# Sequence changes in a nanobody designed against RecQ-mediated genome instability protein 2

The target was RecQ-mediated genome instability protein 2 from Ditrysia, or possibly one domain of it.

Target sequence: MAVNPIKYLSKDLIDKPIPLDVWLQGTIEEVVGNNILIISDNFGKVKITKLESADGVVDTKSTYCCIIGVAVNTKGLPEVQATKFIDLSMQPQMKMSWETEVQEAQLLLQGKILPTIK

Starting nanobody, numbered sequentially: QVQLQESGGGLVQPGGSLRLSCAASGFTFSGYSMYWVRQAPEKGLEWVSTIFAGSGTKYYKDSVKGRFTVSRDNAKNTLYLQMNSLKPEDAAQYYCARFNLRTRRFDYRGQGTQVTVSS

Folding the sequences together gives this model.
């Protein structure tokens, strides 16, 4: 079970082996029907699919979101099939901190945050 | 200035539970990811658990996953570690620590609280 999917920036997905369990955040740039989003961060765009089957509800007024899902294409425009959608439109602090949060999570998972004495 | 003070340690039987607390002051607690680390006799510091500032995402060392739960109460400036199903190998001095992402180092930790697991 993917209890803690890995946090990525859009650029971090490029050429990663698939399938890959991912945690993304992004600005909603385009909504296509009721099941596809294009989201962006400061580094690129990601196509989000299968939203009709995901946990959570996409509100038509949503502007920023978290996507939990599975990356199924990491060449060109990455594609992530959503398992969960979280509306973050009313939580600007989450947007402001995302880039640094991804950096810290990546360091932790790579074992690069080692306990040391001062 | 920055202070971190752990409490809630003690002696417990294997399989028992303890809840550690870490009281923070002198900084904007809600803005920092907080860490639990521990040190057993004759060993170095070992990472146990992390809770991130923004998202509240929780991470655990594999050996404690499913048994320990980290949490925080930002209104009370307090970090918690609920430890269930304790094992002798969990016995250690437990510290809460603040991570500085810019320097990639822990810049503050408390004096620690002792957890002893005795069969």
């Amino acid at each position: 079970m993917a209890v803690n999917p890995i946090k990525y920036l859009s650029k971090d997905l490029i050429d990663k082996p698939i399938p890959l369990d991912v945690w993304l955040q992004g600005t909603i740039e385009e909504v296509v029907g009721n099941n596809i989003l294009i989201i962006s961060d400061n580094f690129g765009k990601v196509k989000i699919t299968k939203l009709e089957s995901a946990d959570g509800v996409v509100d038509t007024k949503s502007t920023y979101c978290c996507i939990i899902g599975v990356a199924v294409n990491t060449k060109g425009l990455p594609e992530v099939q959503a398992t969960k959608f979280i509306d973050l439109s009313m939580q600007p602090q989450m947007k402001m901190s995302w880039e640094t949060e991804v950096q810290e999570a990546q360091l932790l998972l790579q074992g690069k945050i080692l306990p040391t004495i001062k | 200035q920055v202070q971190l003070q752990e409490s809630g340690g003690g002696l417990v039987q294997p399989g028992g539970s303890l809840r550690l607390s870490c009281a923070a002051s002198g900084f904007t607690f809600s803005g920092y990811s907080m860490y639990w680390v521990r040190q057993a006799p004759e060993k170095g510091l070992e990472w146990v658990s992390t809770i991130f500032a923004g998202s509240g995402t929780k991470y655990y060392k594999d050996s404690v996953k499913g048994r320990f739960t980290v949490s925080r109460d930002n209104a009370k400036n307090t970090l918690y570690l609920q430890m269930n199903s304790l094992k002798p190998e969990d016995a250690a001095q437990y510290y809460c620590a603040r991570f500085n992402l810019r320097t990639r180092r822990f810049d503050y930790r408390g004096q620690g609280t002792q957890v002893t697991v005795s069969s």

All structures and binding outcomes were computed, and none was measured experimentally.

(1) The first mutant changed binder serine 33 to phenylalanine in CDR1 and arginine 104 to asparagine in CDR3. Ser33 had hydrogen-bonded to target Glu104, and Arg104 had rested against target Leu107. The mutant was predicted to bind far worse than the starting design and was dropped. It could not be placed reliably on the target. Replacing a hydroxyl with a bulky ring may have hurt, but the changes were not separated.

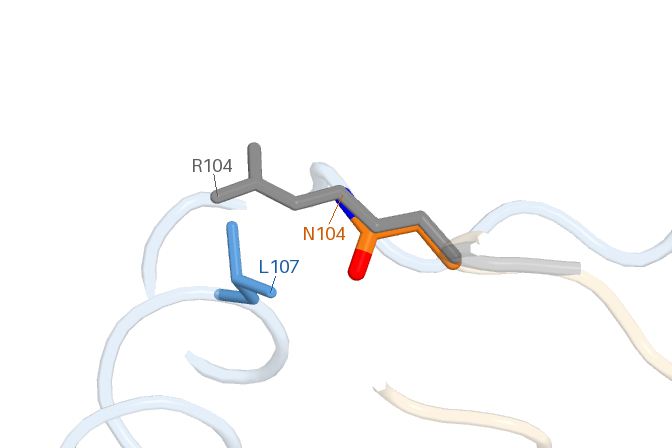
Arginine 104 (gray) to asparagine (orange), overlaid on the earlier pose beside target Leu107 (blue). In every panel, a dashed line is a polar contact in that particular model; the text goes by what most predictions agree on, which may be fewer bonds.

(2) Threonine 57 to methionine altered a CDR2 residue that had hydrogen-bonded to target Lys7 and touched both Lys7 and Trp23. Compared with the current lead, this binder showed a large predicted loss of affinity. Its pose was uncertain; methionine lacks the hydroxyl and was perhaps too long for the site.

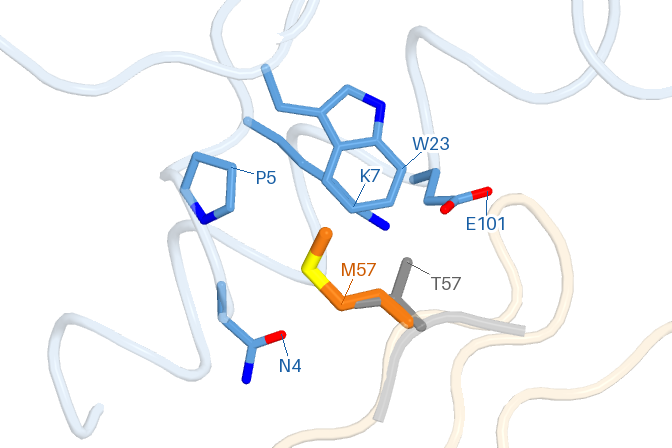
Threonine 57 to methionine, overlaid on the earlier pose near target Lys7 and Trp23.

(3) Phenylalanine 52 to glycine in CDR2 accompanied phenylalanine 99 to leucine in CDR3. Phe52 had covered the target's helical residues Glu101, Glu104, Ala105 and Leu108, while Phe99 had met Glu104 and Ile113. The computed verdict was a large loss. No dependable complex emerged, and the removal of either ring could have been responsible.

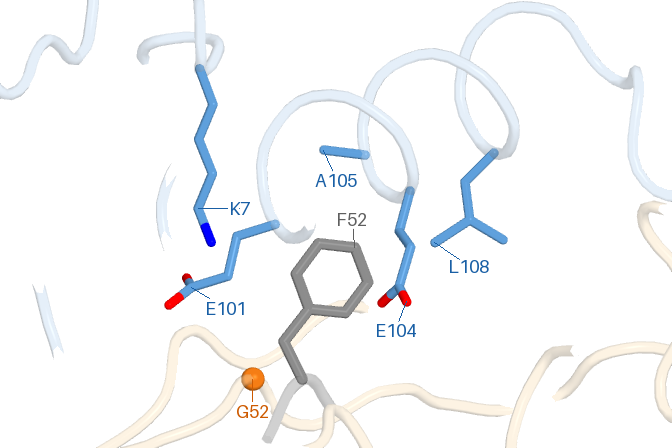
Phenylalanine 52 to glycine, with target Glu101, Glu104, Ala105 and Leu108.

(4) Threonine 57 to serine, beside target Lys7 and Trp23, was paired with arginine 105 to serine, at a CDR3 position that had only grazed target Lys118. Predicted affinity was higher, and this mutant became the current lead. Ser57 kept the Lys7 hydrogen bond and the Trp23 contact, while Ser105 made no lasting contact. The threonine methyl thus seemed dispensable, although the gain could have come from either change.

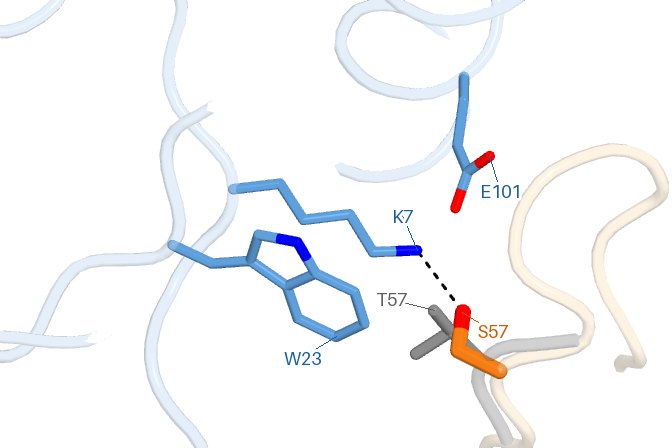
Threonine 57 to serine, with target Lys7, Trp23 and Glu101.

(5) Serine 55 to lysine in CDR2 came with arginine 104 to methionine. Ser55 had touched target Trp23 and hydrogen-bonded to target Glu101 through both side chain and backbone; Arg104 had contacted target Leu107. Expected to bind far worse, the mutant was discarded. It had no reliable pose, although loss of the small hydroxyl side chain was a plausible contributor.

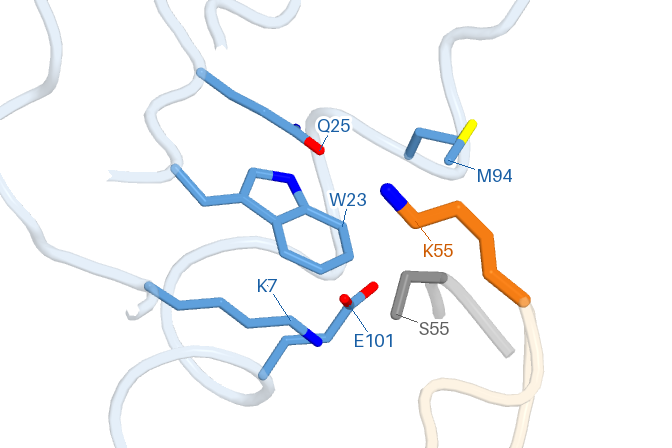
Serine 55 to lysine, with target Lys7, Trp23 and Glu101.

(6) Phenylalanine 99 to aspartate and phenylalanine 106 to leucine both altered CDR3. Phe99 had lain against target Glu104 and Ile113, and Phe106 against the target loop residues Ile113, Leu114, Pro115 and Ile117. Relative to the current lead, modelled affinity fell sharply. The binding geometry was unresolved. Aspartate might have repelled Glu104, and leucine might have covered less of the hydrophobic loop.

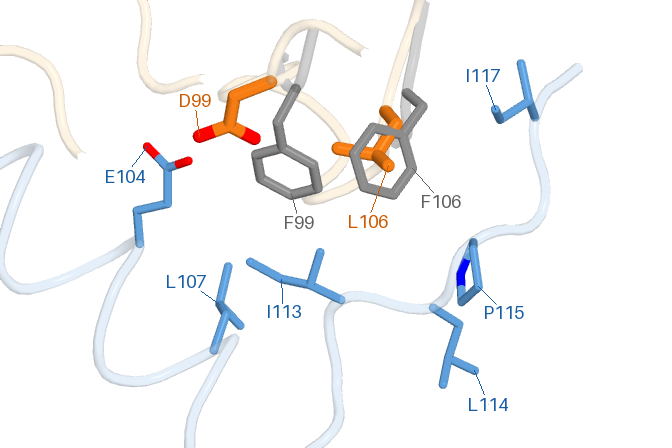
Phenylalanine 99 to aspartate and phenylalanine 106 to leucine, overlaid on the earlier pose near target Glu104, Ile113 and Pro115.

(7) Serine 33 to tyrosine was combined with tyrosine 59 to tryptophan in CDR2. Ser33 had bonded to target Glu104, and Tyr59 had leaned on target Leu108 and Leu109. The prediction was a large loss. No trustworthy pose was found; either enlarged side chain could have crowded the target helix.

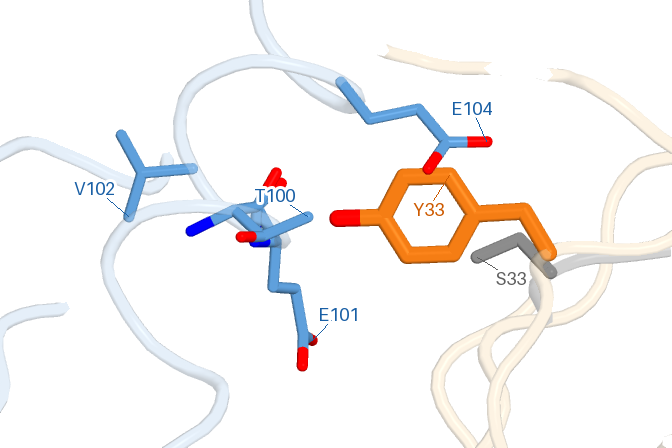
Serine 33 to tyrosine, overlaid on the earlier pose near target Thr100, Glu101 and Glu104.

(8) Serine 55 to arginine, made alone, replaced the residue that touched target Trp23 and bonded to Glu101. Computed affinity was far below that of the current lead. Arg55 reached target Trp23 and Met94 but lost the hydrogen bonds to Glu101. A positive charge apparently could not substitute for a short, well-placed hydrogen-bond donor, even near a glutamate.

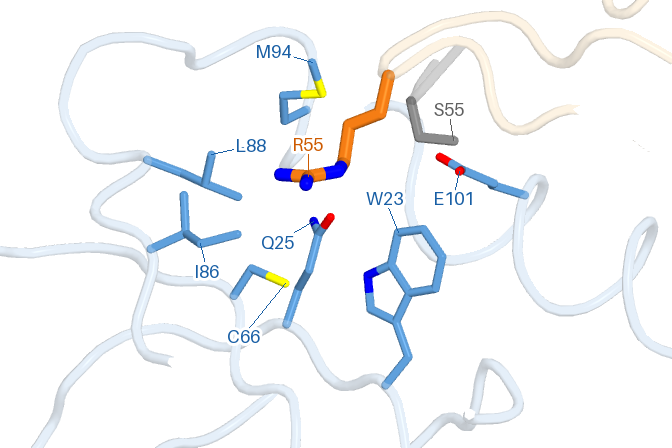
Serine 55 to arginine, with target Trp23, Met94 and Glu101.

(9) Serine 55 to glycine and arginine 104 to glutamate changed the binder's partners for target Glu101 and Leu107, respectively. The mutant was predicted to bind worse and was set aside. Gly55 only brushed target Met94 and Glu101, whereas the new glutamate still contacted Leu107. The missing hydrogen bonds offered one explanation, and the charge reversal another.

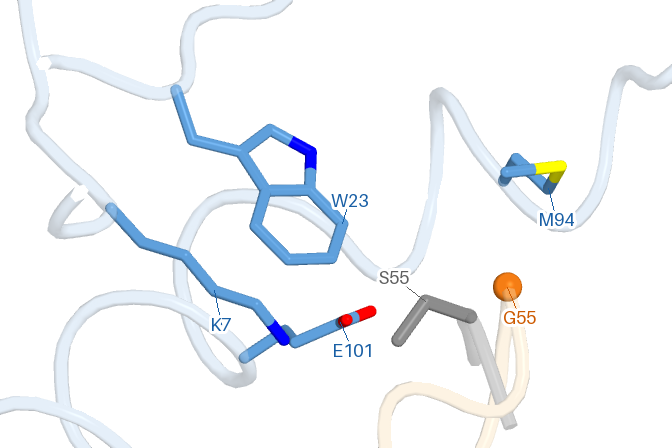
Serine 55 to glycine, with target Trp23, Met94 and Glu101.

(10) Serine 55 to aspartate and serine 57 to glutamine replaced residues that had both touched target Trp23 and had bonded to Glu101 and Lys7, respectively. Against the current lead, this binder showed a steep loss of predicted affinity. Its placement was uncertain. Repulsion between Asp55 and target Glu101 was possible, as was a poor fit of the longer glutamine.

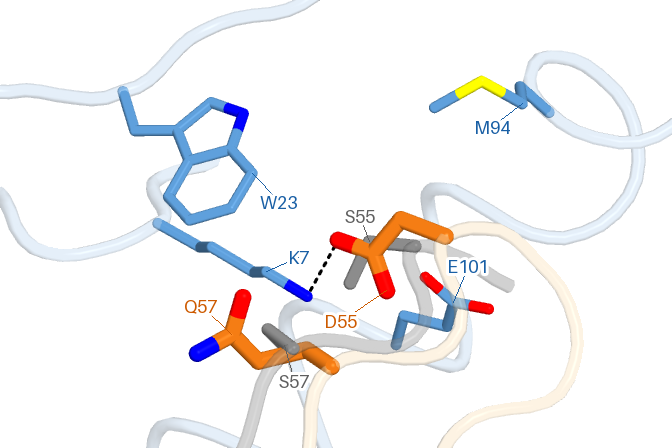
Serine 55 to aspartate and serine 57 to glutamine, with target Lys7, Trp23 and Glu101.

(11) Serine 55 to threonine, facing target Trp23 and Glu101, was joined by aspartate 107 to proline, at a CDR3 position without persistent target contact. The computed verdict was a gain, and both changes entered the current lead. Thr55 preserved the Glu101 hydrogen bonds and nestled against target Trp23, Trp98 and Glu101. Elsewhere, binder Tyr35 gained target Leu108 and Tyr59 gained Ala105, while binder Val37 lost target Pro115 and Leu101 lost Glu104. The added methyl may have improved packing, although Pro107, also without steady contact, could have helped by stiffening CDR3.

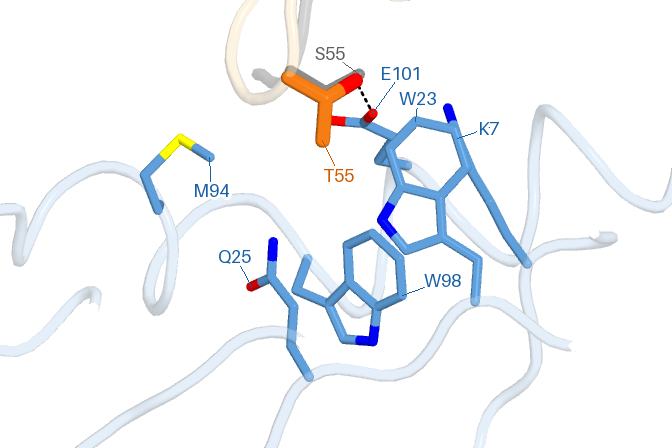
Serine 55 to threonine, with target Trp23, Trp98 and Glu101.

(12) Threonine 55 to serine was combined with serine 57 to valine. Thr55 had engaged target Trp23, Trp98 and Glu101, and Ser57 had bonded to Lys7. Predicted affinity was much lower than the current lead's. Ser55 bonded to target Lys7 and Glu101 but left both tryptophans, and Val57 touched Pro5, Lys7 and Trp23 without a hydrogen bond. Binder Tyr35 and Phe52 also lost contacts. Since earlier leads had tolerated Ser55, the missing hydroxyl at 57 was a likely, though unisolated, contributor.

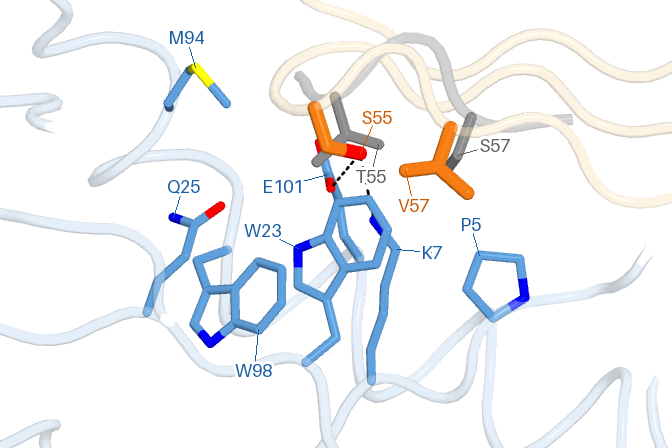
Threonine 55 to serine and serine 57 to valine, with target Lys7, Trp23, Trp98 and Glu101.

(13) Phenylalanine 52 to glycine and phenylalanine 99 to leucine recurred in the updated lead, where Phe52 still covered the target helix and Phe99 met target Glu104 and Ile113. The mutant was modelled as binding far worse and was rejected. Gly52 scarcely reached target Glu101, while Leu99 retained both partners, suggesting that the lost ring at 52 mattered more.

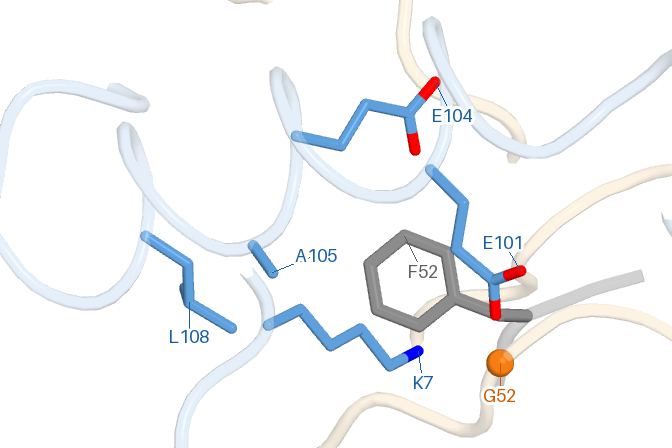
Phenylalanine 52 to glycine, with target Lys7, Glu101, Glu104, Ala105 and Leu108.

(14) Phenylalanine 52 to tryptophan enlarged the ring lying on target Glu101, Glu104, Ala105 and Leu108. In comparison to the current lead, computed affinity dropped greatly. Trp52 lost Glu104, binder Thr50 and Tyr59 lost target Leu108, and binder Tyr35 lost target Ile113. The indole probably displaced the neighbouring interface.

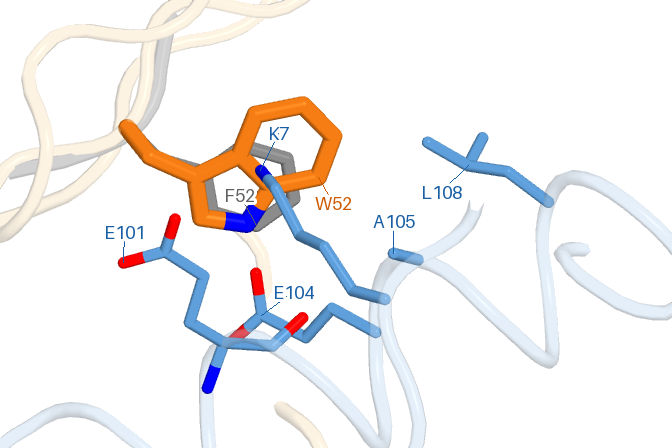
Phenylalanine 52 to tryptophan, with target Glu101, Glu104, Ala105 and Leu108.

(15) Phenylalanine 52 to asparagine, over the same helical patch, came with leucine 101 to lysine, at a CDR3 position that had touched target Gln103. The predicted result was a large loss. No pose could be assigned with confidence. A small polar amide presumably replaced the ring poorly, but the lysine's share was unknown.

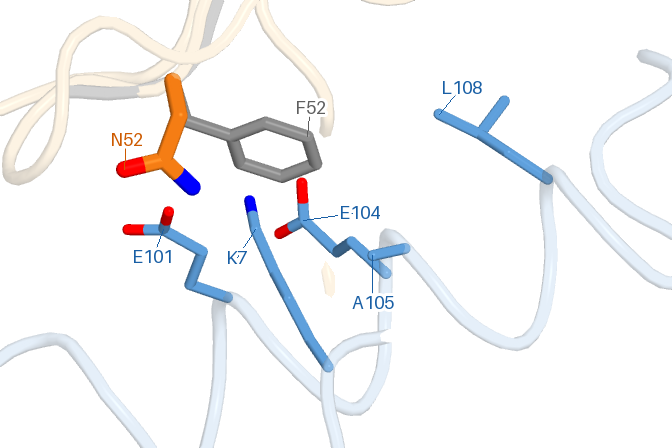
Phenylalanine 52 to asparagine, overlaid on the earlier pose near target Glu101, Glu104, Ala105 and Leu108.

(16) Phenylalanine 99 to leucine was made alone, at the contact with target Glu104 and Ile113. Predicted affinity exceeded that of the current lead, and the change was kept. Leu99 retained both partners, so its own contacts did not explain the gain. Binder Trp47, Tyr59 and Asp62 newly reached target Met1, while Tyr35, Phe52 and Tyr59 lost target Ile113, Leu108 and Lys7, respectively, suggesting a shift in seating. The result also implicated Gly52 in the losses of mutants 3 and 13.

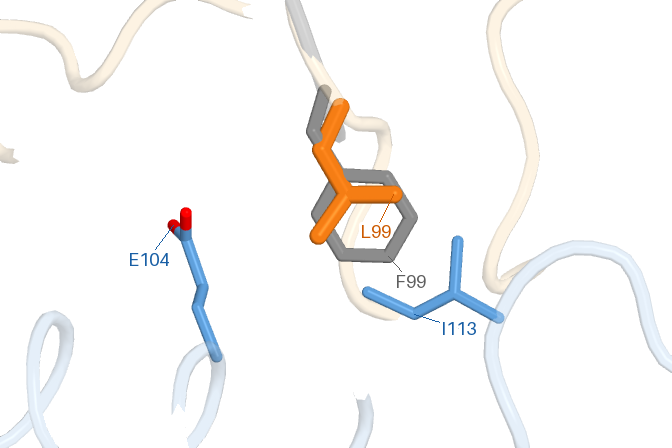
Phenylalanine 99 to leucine, with target Glu104 and Ile113.

Mutant 16 was the best design overall and was predicted to bind far better than the start. It carried serine 55 to threonine, threonine 57 to serine, phenylalanine 99 to leucine, arginine 105 to serine and aspartate 107 to proline.

Final sequence: QVQLQESGGGLVQPGGSLRLSCAASGFTFSGYSMYWVRQAPEKGLEWVSTIFAGTGSKYYKDSVKGRFTVSRDNAKNTLYLQMNSLKPEDAAQYYCARLNLRTRSFPYRGQGTQVTVSS

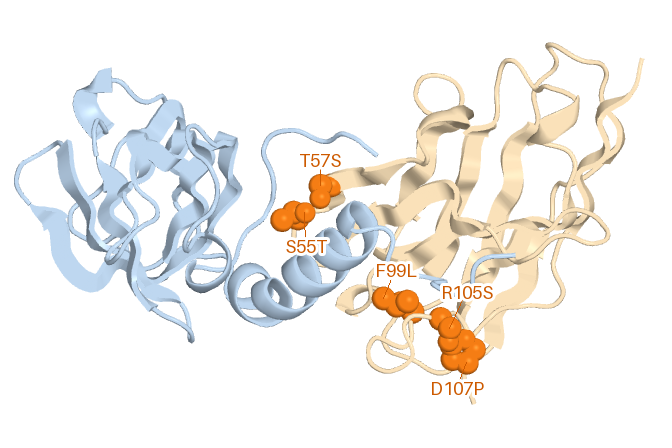
The final complex, with the target pale blue, the binder pale orange and side chains differing from the start as orange spheres.

Overall, the predictions favored small hydroxyl side chains in CDR2, with Thr55 bonding to target Glu101, Ser57 bonding to Lys7, and both touching Trp23. They favored phenylalanine at binder position 52 against the target helix, and leucine over phenylalanine at 99. In the confidently modelled final interface, binder Tyr35 bonded to target Glu104, binder Trp47, Thr50 and Tyr59 surrounded target Leu108, and binder Phe106 covered target Ile113 and Leu114, although none of these was changed alone. The predictions argued against removing or enlarging the ring at 52, and against long, charged or hydroxyl-free residues at 55 and 57. Aromatics at 33 and aspartate at 99 also appeared unfavorable, but that evidence came only from paired changes.